Engineer: The target is ribosome-binding factor A: MRWWRLKMPKSRNLSRNESLMLRHLSEIISYKVGDPSLGLATVSAVELTRDYSYAKVYISFLGDGDVEAKMEILNNASGFIRHELSQKMNIRKTPELRFIYDDTFERVAKLDELLKRTKK
The starting nanobody, numbered sequentially like the target, is: QVQLQESGGGLVQAGGSLRLSCAASGSVGEILAEGWYRQAPGKLRELVAAINIVGGTAYADSVKGRFTISRDNAKNTVYLQMNSLKAEDTAVYYCNAVVPGGSATEVYWGQGTQVTVSS

In silico complex, binder last:
Amino acid sequence: MRWWRLKMPKSRNLSRNESLMLRHLSEIISYKVGDPSLGLATVSAVELTRDYSYAKVYISFLGDGDVEAKMEILNNASGFIRHELSQKMNIRKTPELRFIYDDTFERVAKLDELLKRTKK
Amino acid sequence: QVQLQESGGGLVQAGGSLRLSCAASGSVGEILAEGWYRQAPGKLRELVAAINIVGGTAYADSVKGRFTISRDNAKNTVYLQMNSLKAEDTAVYYCNAVVPGGSATEVYWGQGTQVTVSS
Repeated sequence: MRWWRLKMPKSRNLSRNESLMLRHLSEIISYKVGDPSLGLATVSAVELTRDYSYAKVYISFLGDGDVEAKMEILNNASGFIRHELSQKMNIRKTPELRFIYDDTFERVAKLDELLKRTKK
Repeated sequence: QVQLQESGGGLVQAGGSLRLSCAASGSVGEILAEGWYRQAPGKLRELVAAINIVGGTAYADSVKGRFTISRDNAKNTVYLQMNSLKAEDTAVYYCNAVVPGGSATEVYWGQGTQVTVSS
């Protein structure tokens, strides 16, 4: 057994479908979920299981607002989002979606604030 | 690794217009979203406008109807068209880009361009 097979990246088909899902989910969330309090969201990554049963969908928000409330909107709309995704993908099985908050922008903003305070 | 270069800042009279550009270079094929932020002296950096990978946009309430964000994918450049400028728009304007990282999303910033609106 060759050791490089234990470290092989995802198959091209799996990676391609993750990329397609990222674009389709971004479109659905941006244009089809009709809740203005959601604001602008960016899908940061999609992690799809090999059997297509589940997809982790990482979400960043590009504006102010209550992140917990925005995540609740997405979770409450997950069935609608999954249905819309099934209409756009050429796959037999549409995964159950699990939305995960990506706090990168929040962490970056907090670091800038801390650096300004310590400058004194 | 993405490098961002802002341009188009300067001095303009109130009521005037400016167009900012943010040219991206390096590993640009992975950019998920881009935005314009501004920072006035003594204030925190605030979002002005953002655009995501599918063309969805958002604006701060203070600039809606006056500013327009747009993207030219062939040039890997994002623009901020600023019309009906006011004194309170005076700030250093920064662009950023959101890209996938290994274990976390990465954010790259430009160095900023000064916009000064005189009355």

Analyst: Every structure and outcome here is computed, with no measured affinity behind it.

Engineer: What does I53E do in CDR2?

Analyst: It is predicted to impair binding severely. Binder Ile53 packs against the target's helical Arg23, and glutamate keeps that contact while adding a salt bridge. The contacts don't explain the drop, though partly burying a charge may be costly.

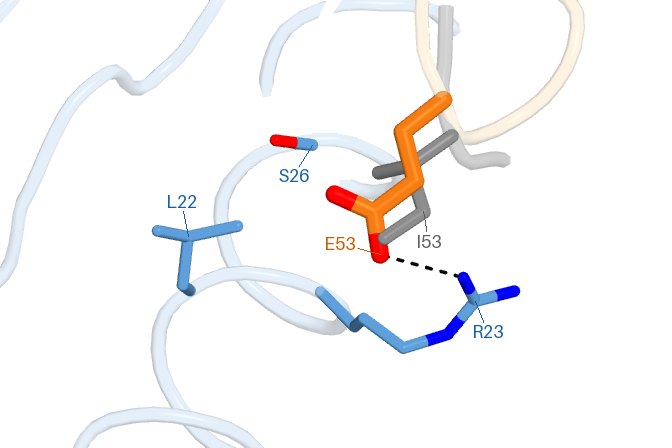
I53E beside target Leu22, Arg23 and Ser26, with the old side chain gray, the new one orange and target residues blue. These views use one predicted model apiece and draw its polar contacts as dashes; only those that persist from model to model count as bonds in the text.

Engineer: And L32A+T105N, in CDR1 and CDR3?

Analyst: That ranks far lower than the start, with no reliable pose. Originally, binder Leu32 rests on target Leu22 and Ser44, while binder Thr105 hydrogen-bonds to target Asp102. Either swap could be responsible.

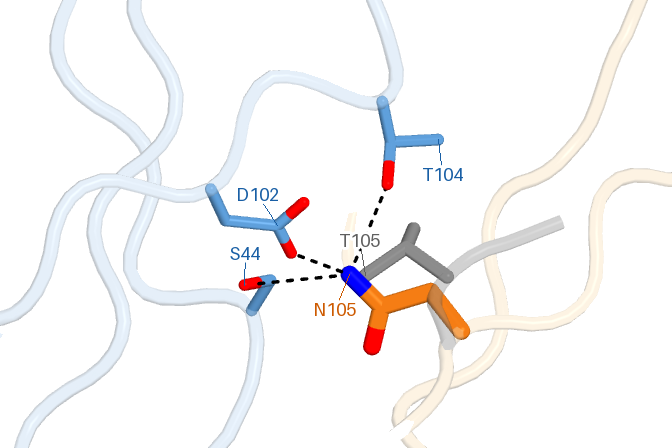
T105N near target Ser44, Asp102 and Thr104.

Engineer: How about L32I+V54N?

Analyst: It underperforms badly in silico, and its placement is uncertain. Isoleucine reshapes the binder's Leu32 contact, while asparagine puts a polar group where binder Val54 meets target Ser26, Glu27 and Tyr31.

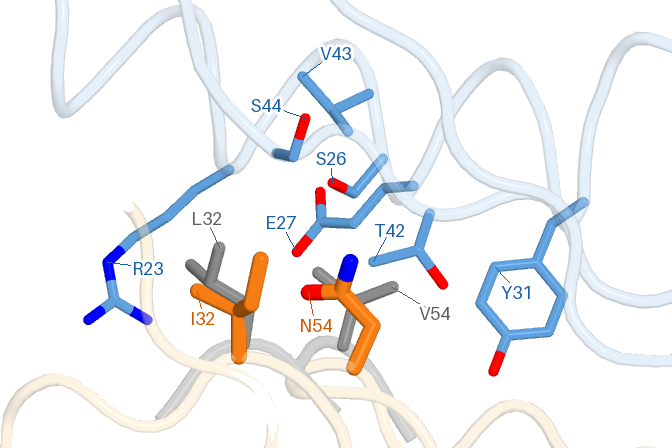
L32I+V54N with target Ser26, Glu27, Tyr31 and Ser44.

Engineer: What about L32Q+G56S?

Analyst: The predicted effect is strongly negative, without a dependable pose. Glutamine makes binder position 32 polar, and serine may constrain the backbone where binder Gly56 hydrogen-bonds to target Tyr31.

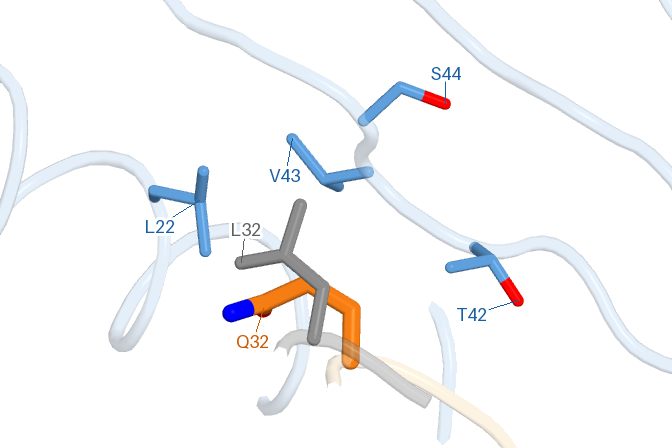
L32Q near target Leu22, Thr42 and Ser44.

Engineer: How does A58I fare in CDR2?

Analyst: It is predicted to improve binding and becomes the current lead. Binder Ala58 packs only against target Leu40, whereas isoleucine also reaches Gly39 and Leu62. The larger side chain probably covers this hydrophobic loop patch better.

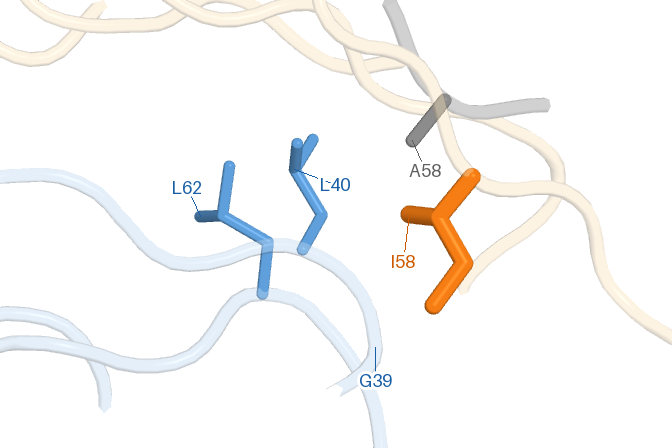
A58I with target Gly39, Leu40 and Leu62.

Engineer: What happens with A50P+G56R, also in CDR2?

Analyst: The variant ranks far below the current lead. Binder Pro50 keeps alanine's contact with target Leu62 and adds Leu40, while binder Arg56 lies against Leu40 without glycine's bond to Tyr31. The pose moves, and binder Asn52 loses its hydrogen bond to target Ser30. Both swaps restrict the backbone, which may distort the loop.

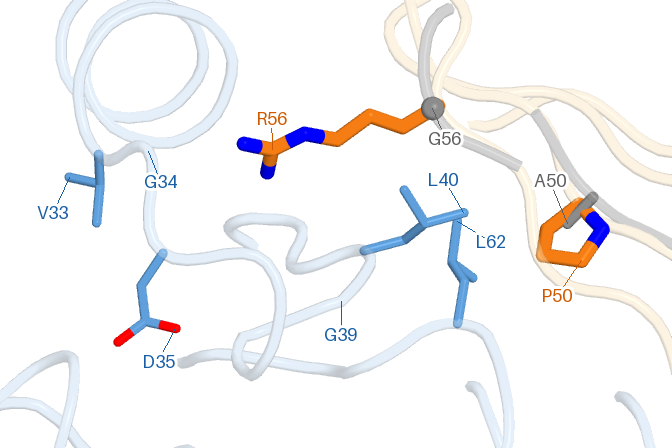
A50P+G56R near target Gly39, Leu40 and Leu62, with the old binder overlaid on the new pose.

Engineer: And N52F?

Analyst: Predicted binding is much worse, and no trustworthy pose emerges. Binder Asn52 hydrogen-bonds to target Ser30 and the Ala41 backbone while touching Leu40. Phenylalanine's ring cannot make those bonds and may be too bulky.

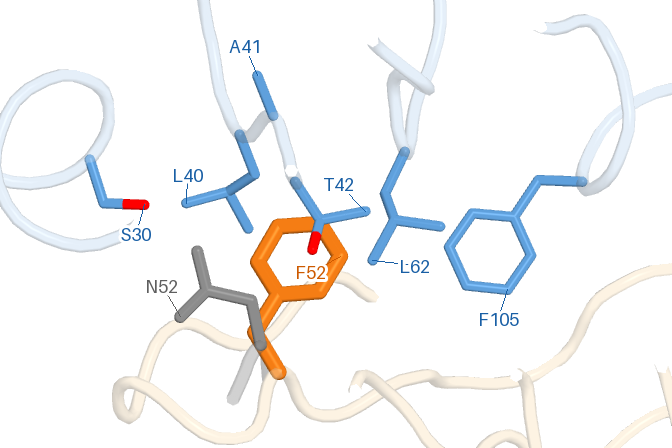
N52F among target Ser30, Leu40 and Ala41.

Engineer: What does L32V+I58V give?

Analyst: A far lower rank. Binder Val32 keeps target Leu22 but loses Ser44 and a backbone bond to Thr42, while binder Val58 no longer reaches target Gly39. The pose shifts, suggesting the shorter side chains support it less well.

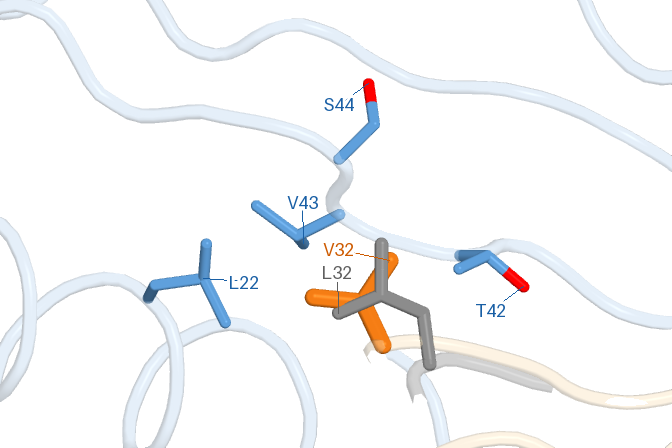
L32V near target Leu22, Thr42 and Ser44.

Engineer: How about I51A+N96Q?

Analyst: It underperforms in silico. Binder positions 51 in CDR2 and 96 in CDR3 only graze the target before and after, yet binder Leu32 loses its backbone bond to target Thr42. The effect may be indirect, through loop support.

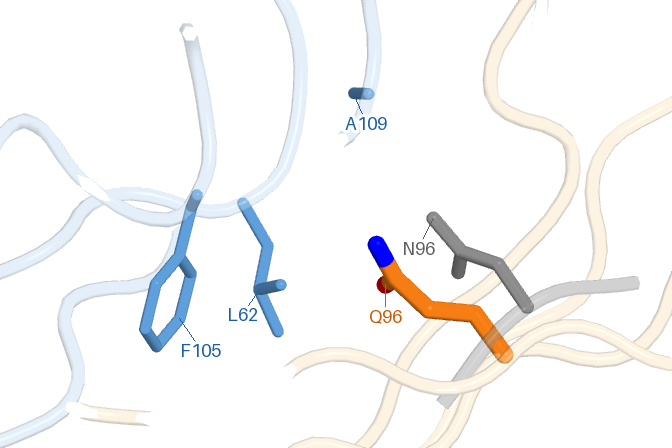
N96Q with target Leu62, Phe105 and Ala109.

Engineer: And V54A+T105A?

Analyst: This pair ranks higher and becomes the current lead. Binder Ala54 gives up valine's packing on target Tyr31 but retains the backbone bond to it, along with the Ser26 and Glu27 contacts. Binder position 105 trades packing on target Ser44 for backbone bonds to Asp102 and Thr104. Small side chains may let the backbones settle closer, though neither swap is isolated.

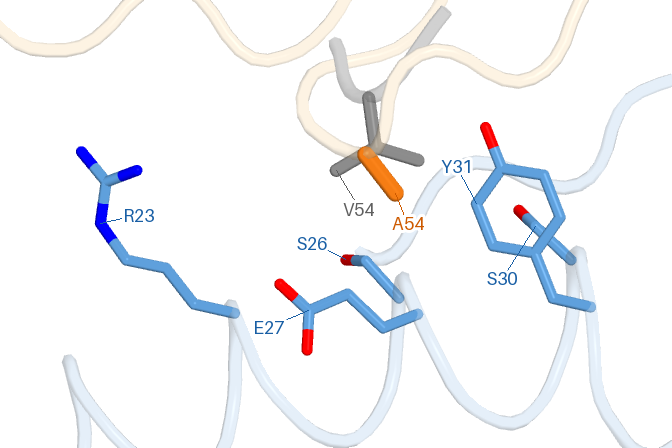
V54A beside target Ser26, Glu27 and Tyr31.

Engineer: What about P100Q+V107Q in CDR3?

Analyst: The predicted effect is positive, so both swaps join the current lead. Binder Pro100 only brushes target Ser44, whereas glutamine hydrogen-bonds to the target's Ser19 backbone and packs on Leu22. Binder position 107 moves from target Val108 to Phe105. Elsewhere, binder Gly29 and Gln39 gain hydrogen bonds to target Arg23 and Glu113, respectively. Together these plausibly outweigh a new like-charge approach between binder Arg45 and target Lys116.

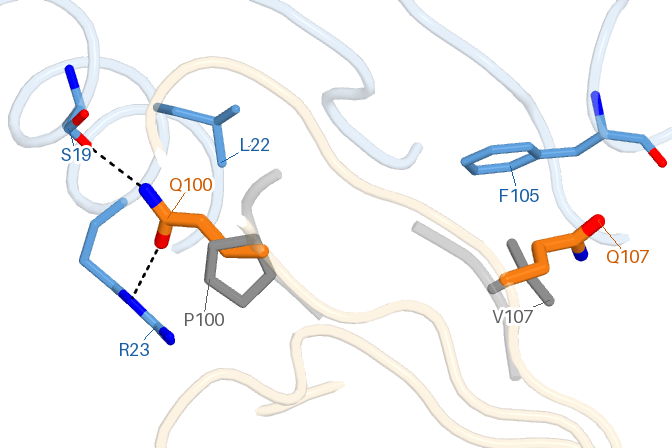
P100Q+V107Q with target Ser19, Leu22 and Phe105, the old binder superimposed on the new pose.

Engineer: What does S103A do in that loop?

Analyst: Its rank is essentially unchanged, so the current lead keeps serine. Either residue packs against target Glu18 and bonds through its backbone to Ser19 and Val46. The hydroxyl appears dispensable.

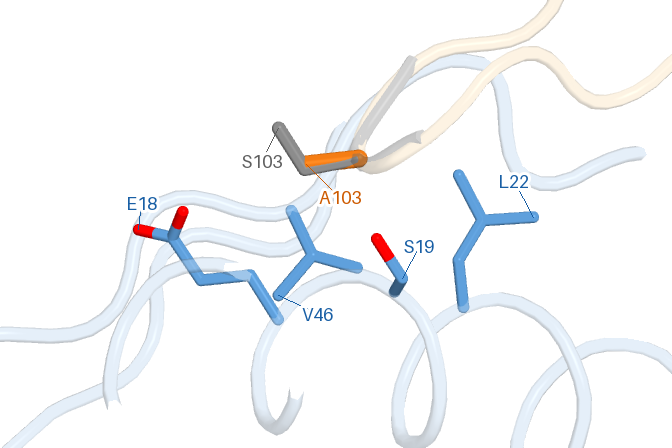
S103A near target Glu18, Ser19 and Val46.

Engineer: And L32V alone?

Analyst: It is predicted to bind far worse. Binder Leu32 now leans on target Arg23, while valine merely skims Thr42. Binder Gln100 and Gly102 also lose their bonds to target Ser19. Leucine's reach and shape seem to help seat the neighboring loop, consistent with the earlier variants at this position.

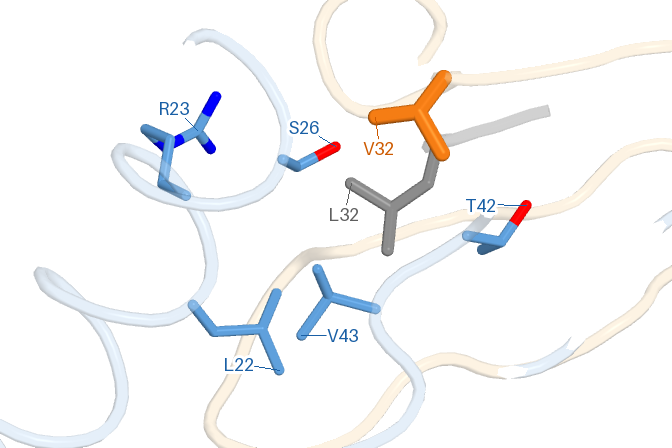
L32V with target Leu22, Arg23 and Thr42.

Engineer: How does G102R+A104M fare in CDR3?

Analyst: It underperforms heavily in silico. Binder Arg102 preserves glycine's backbone bond to target Ser19, and binder Met104 packs on target Ala45, which alanine hardly reaches. However, binder Ser103 leaves target Glu18, and framework Leu44 leaves target Glu113. The added bulk may displace the loop.

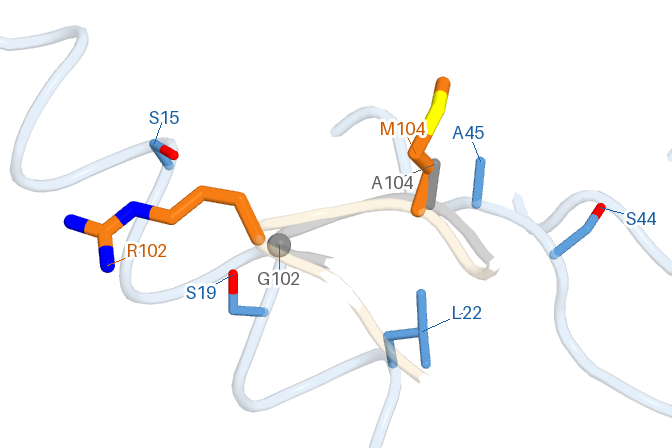
A104M+G102R near target Ser19, Ser44 and Ala45.

Engineer: What about I51G+I58V?

Analyst: That ranks far lower. Binder position 51 still only grazes target Leu40, and position 58 still packs against it, but binder Gly29 loses its bond to target Arg23. The local contacts explain little; removing Ile51's side chain may loosen the binder's own structure.

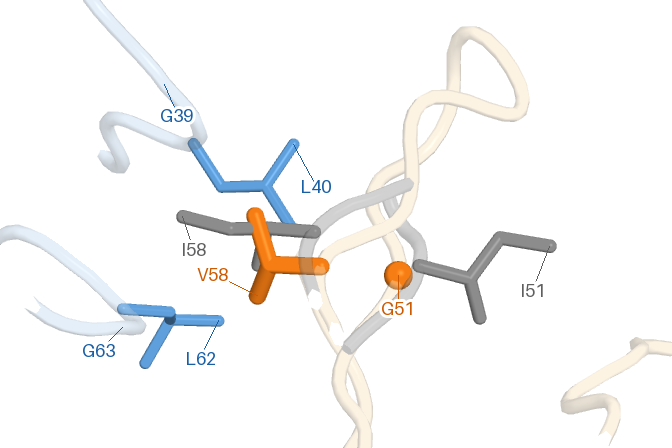
I58V+I51G beside target Gly39, Leu40 and Leu62.

Engineer: And A33Y+I53Y, in CDR1 and CDR2?

Analyst: The pair is predicted to impair binding. Binder Tyr33 packs on target Thr42 and Leu62, which alanine scarcely contacts. Binder Tyr53 keeps isoleucine's contact with target Glu27, adds packing on Ser26 and Tyr31, and replaces the backbone bond to Tyr31 with bonds to the Ser26 and Glu27 backbones. Possibly offsetting this, binder Asn52 and Ala54 lose packing, and binder Asp61 approaches the like-charged target Asp64.

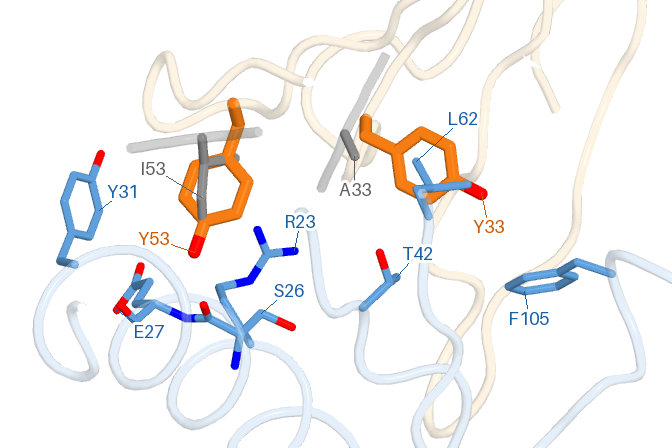
I53Y+A33Y with target Ser26, Glu27, Tyr31, Thr42 and Leu62.

Engineer: What happens with G102E+A104N?

Analyst: The predicted effect is negative. Binder Glu102 retains the backbone bond to target Ser19, and binder Asn104 gains packing on target Ala45. Between them, binder Ser103 loses target Glu18 and its backbone pairing with Val46. As with arginine and methionine, larger neighbors seem to unseat it.

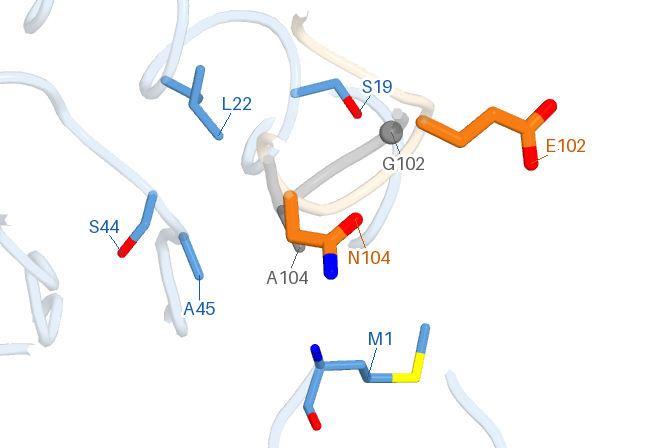
A104N+G102E near target Ser19, Ser44 and Ala45.

Engineer: Which design is best overall?

Analyst: The one carrying V54A+A58I+P100Q+T105A+V107Q, which ranks far above the start and has a confidently predicted interface: QVQLQESGGGLVQAGGSLRLSCAASGSVGEILAEGWYRQAPGKLRELVAAINIAGGTIYADSVKGRFTISRDNAKNTVYLQMNSLKAEDTAVYYCNAVVQGGSAAEQYWGQGTQVTVSS

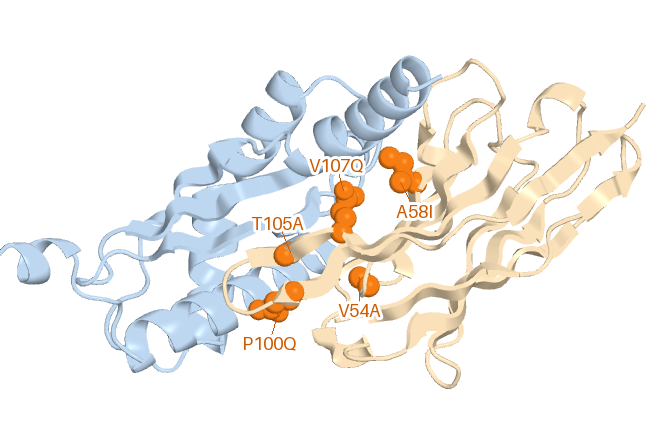
The whole final complex, with the target pale blue, the binder pale orange and side chains differing from the start as orange spheres.

Engineer: So what does this target want from a binder?

Analyst: The predictions favor Leu32 and Ile53 against the target helix bearing Arg23 and Glu27, Asn52 bonding to target Ser30, and hydrophobic Ile58 on target Leu40. In CDR3, they favor a compact stretch from Gly102 to Ala105, whose backbone bonds to target Ser19 and pairs with the strand at Ser44 and Val46. Position 103 accepts serine or alanine. Gln100 reaching target Ser19 and Gln107 on target Phe105 are favored as a pair, as are alanines at binder positions 54 and 105.

They disfavor replacing binder Leu32, an aromatic ring at 52 and glutamate at 53. From paired swaps, they also caution against trimming Ile51, replacing Gly56, or enlarging positions 102 and 104 together. An added contact can accompany worse predicted binding, often when neighboring residues lose theirs.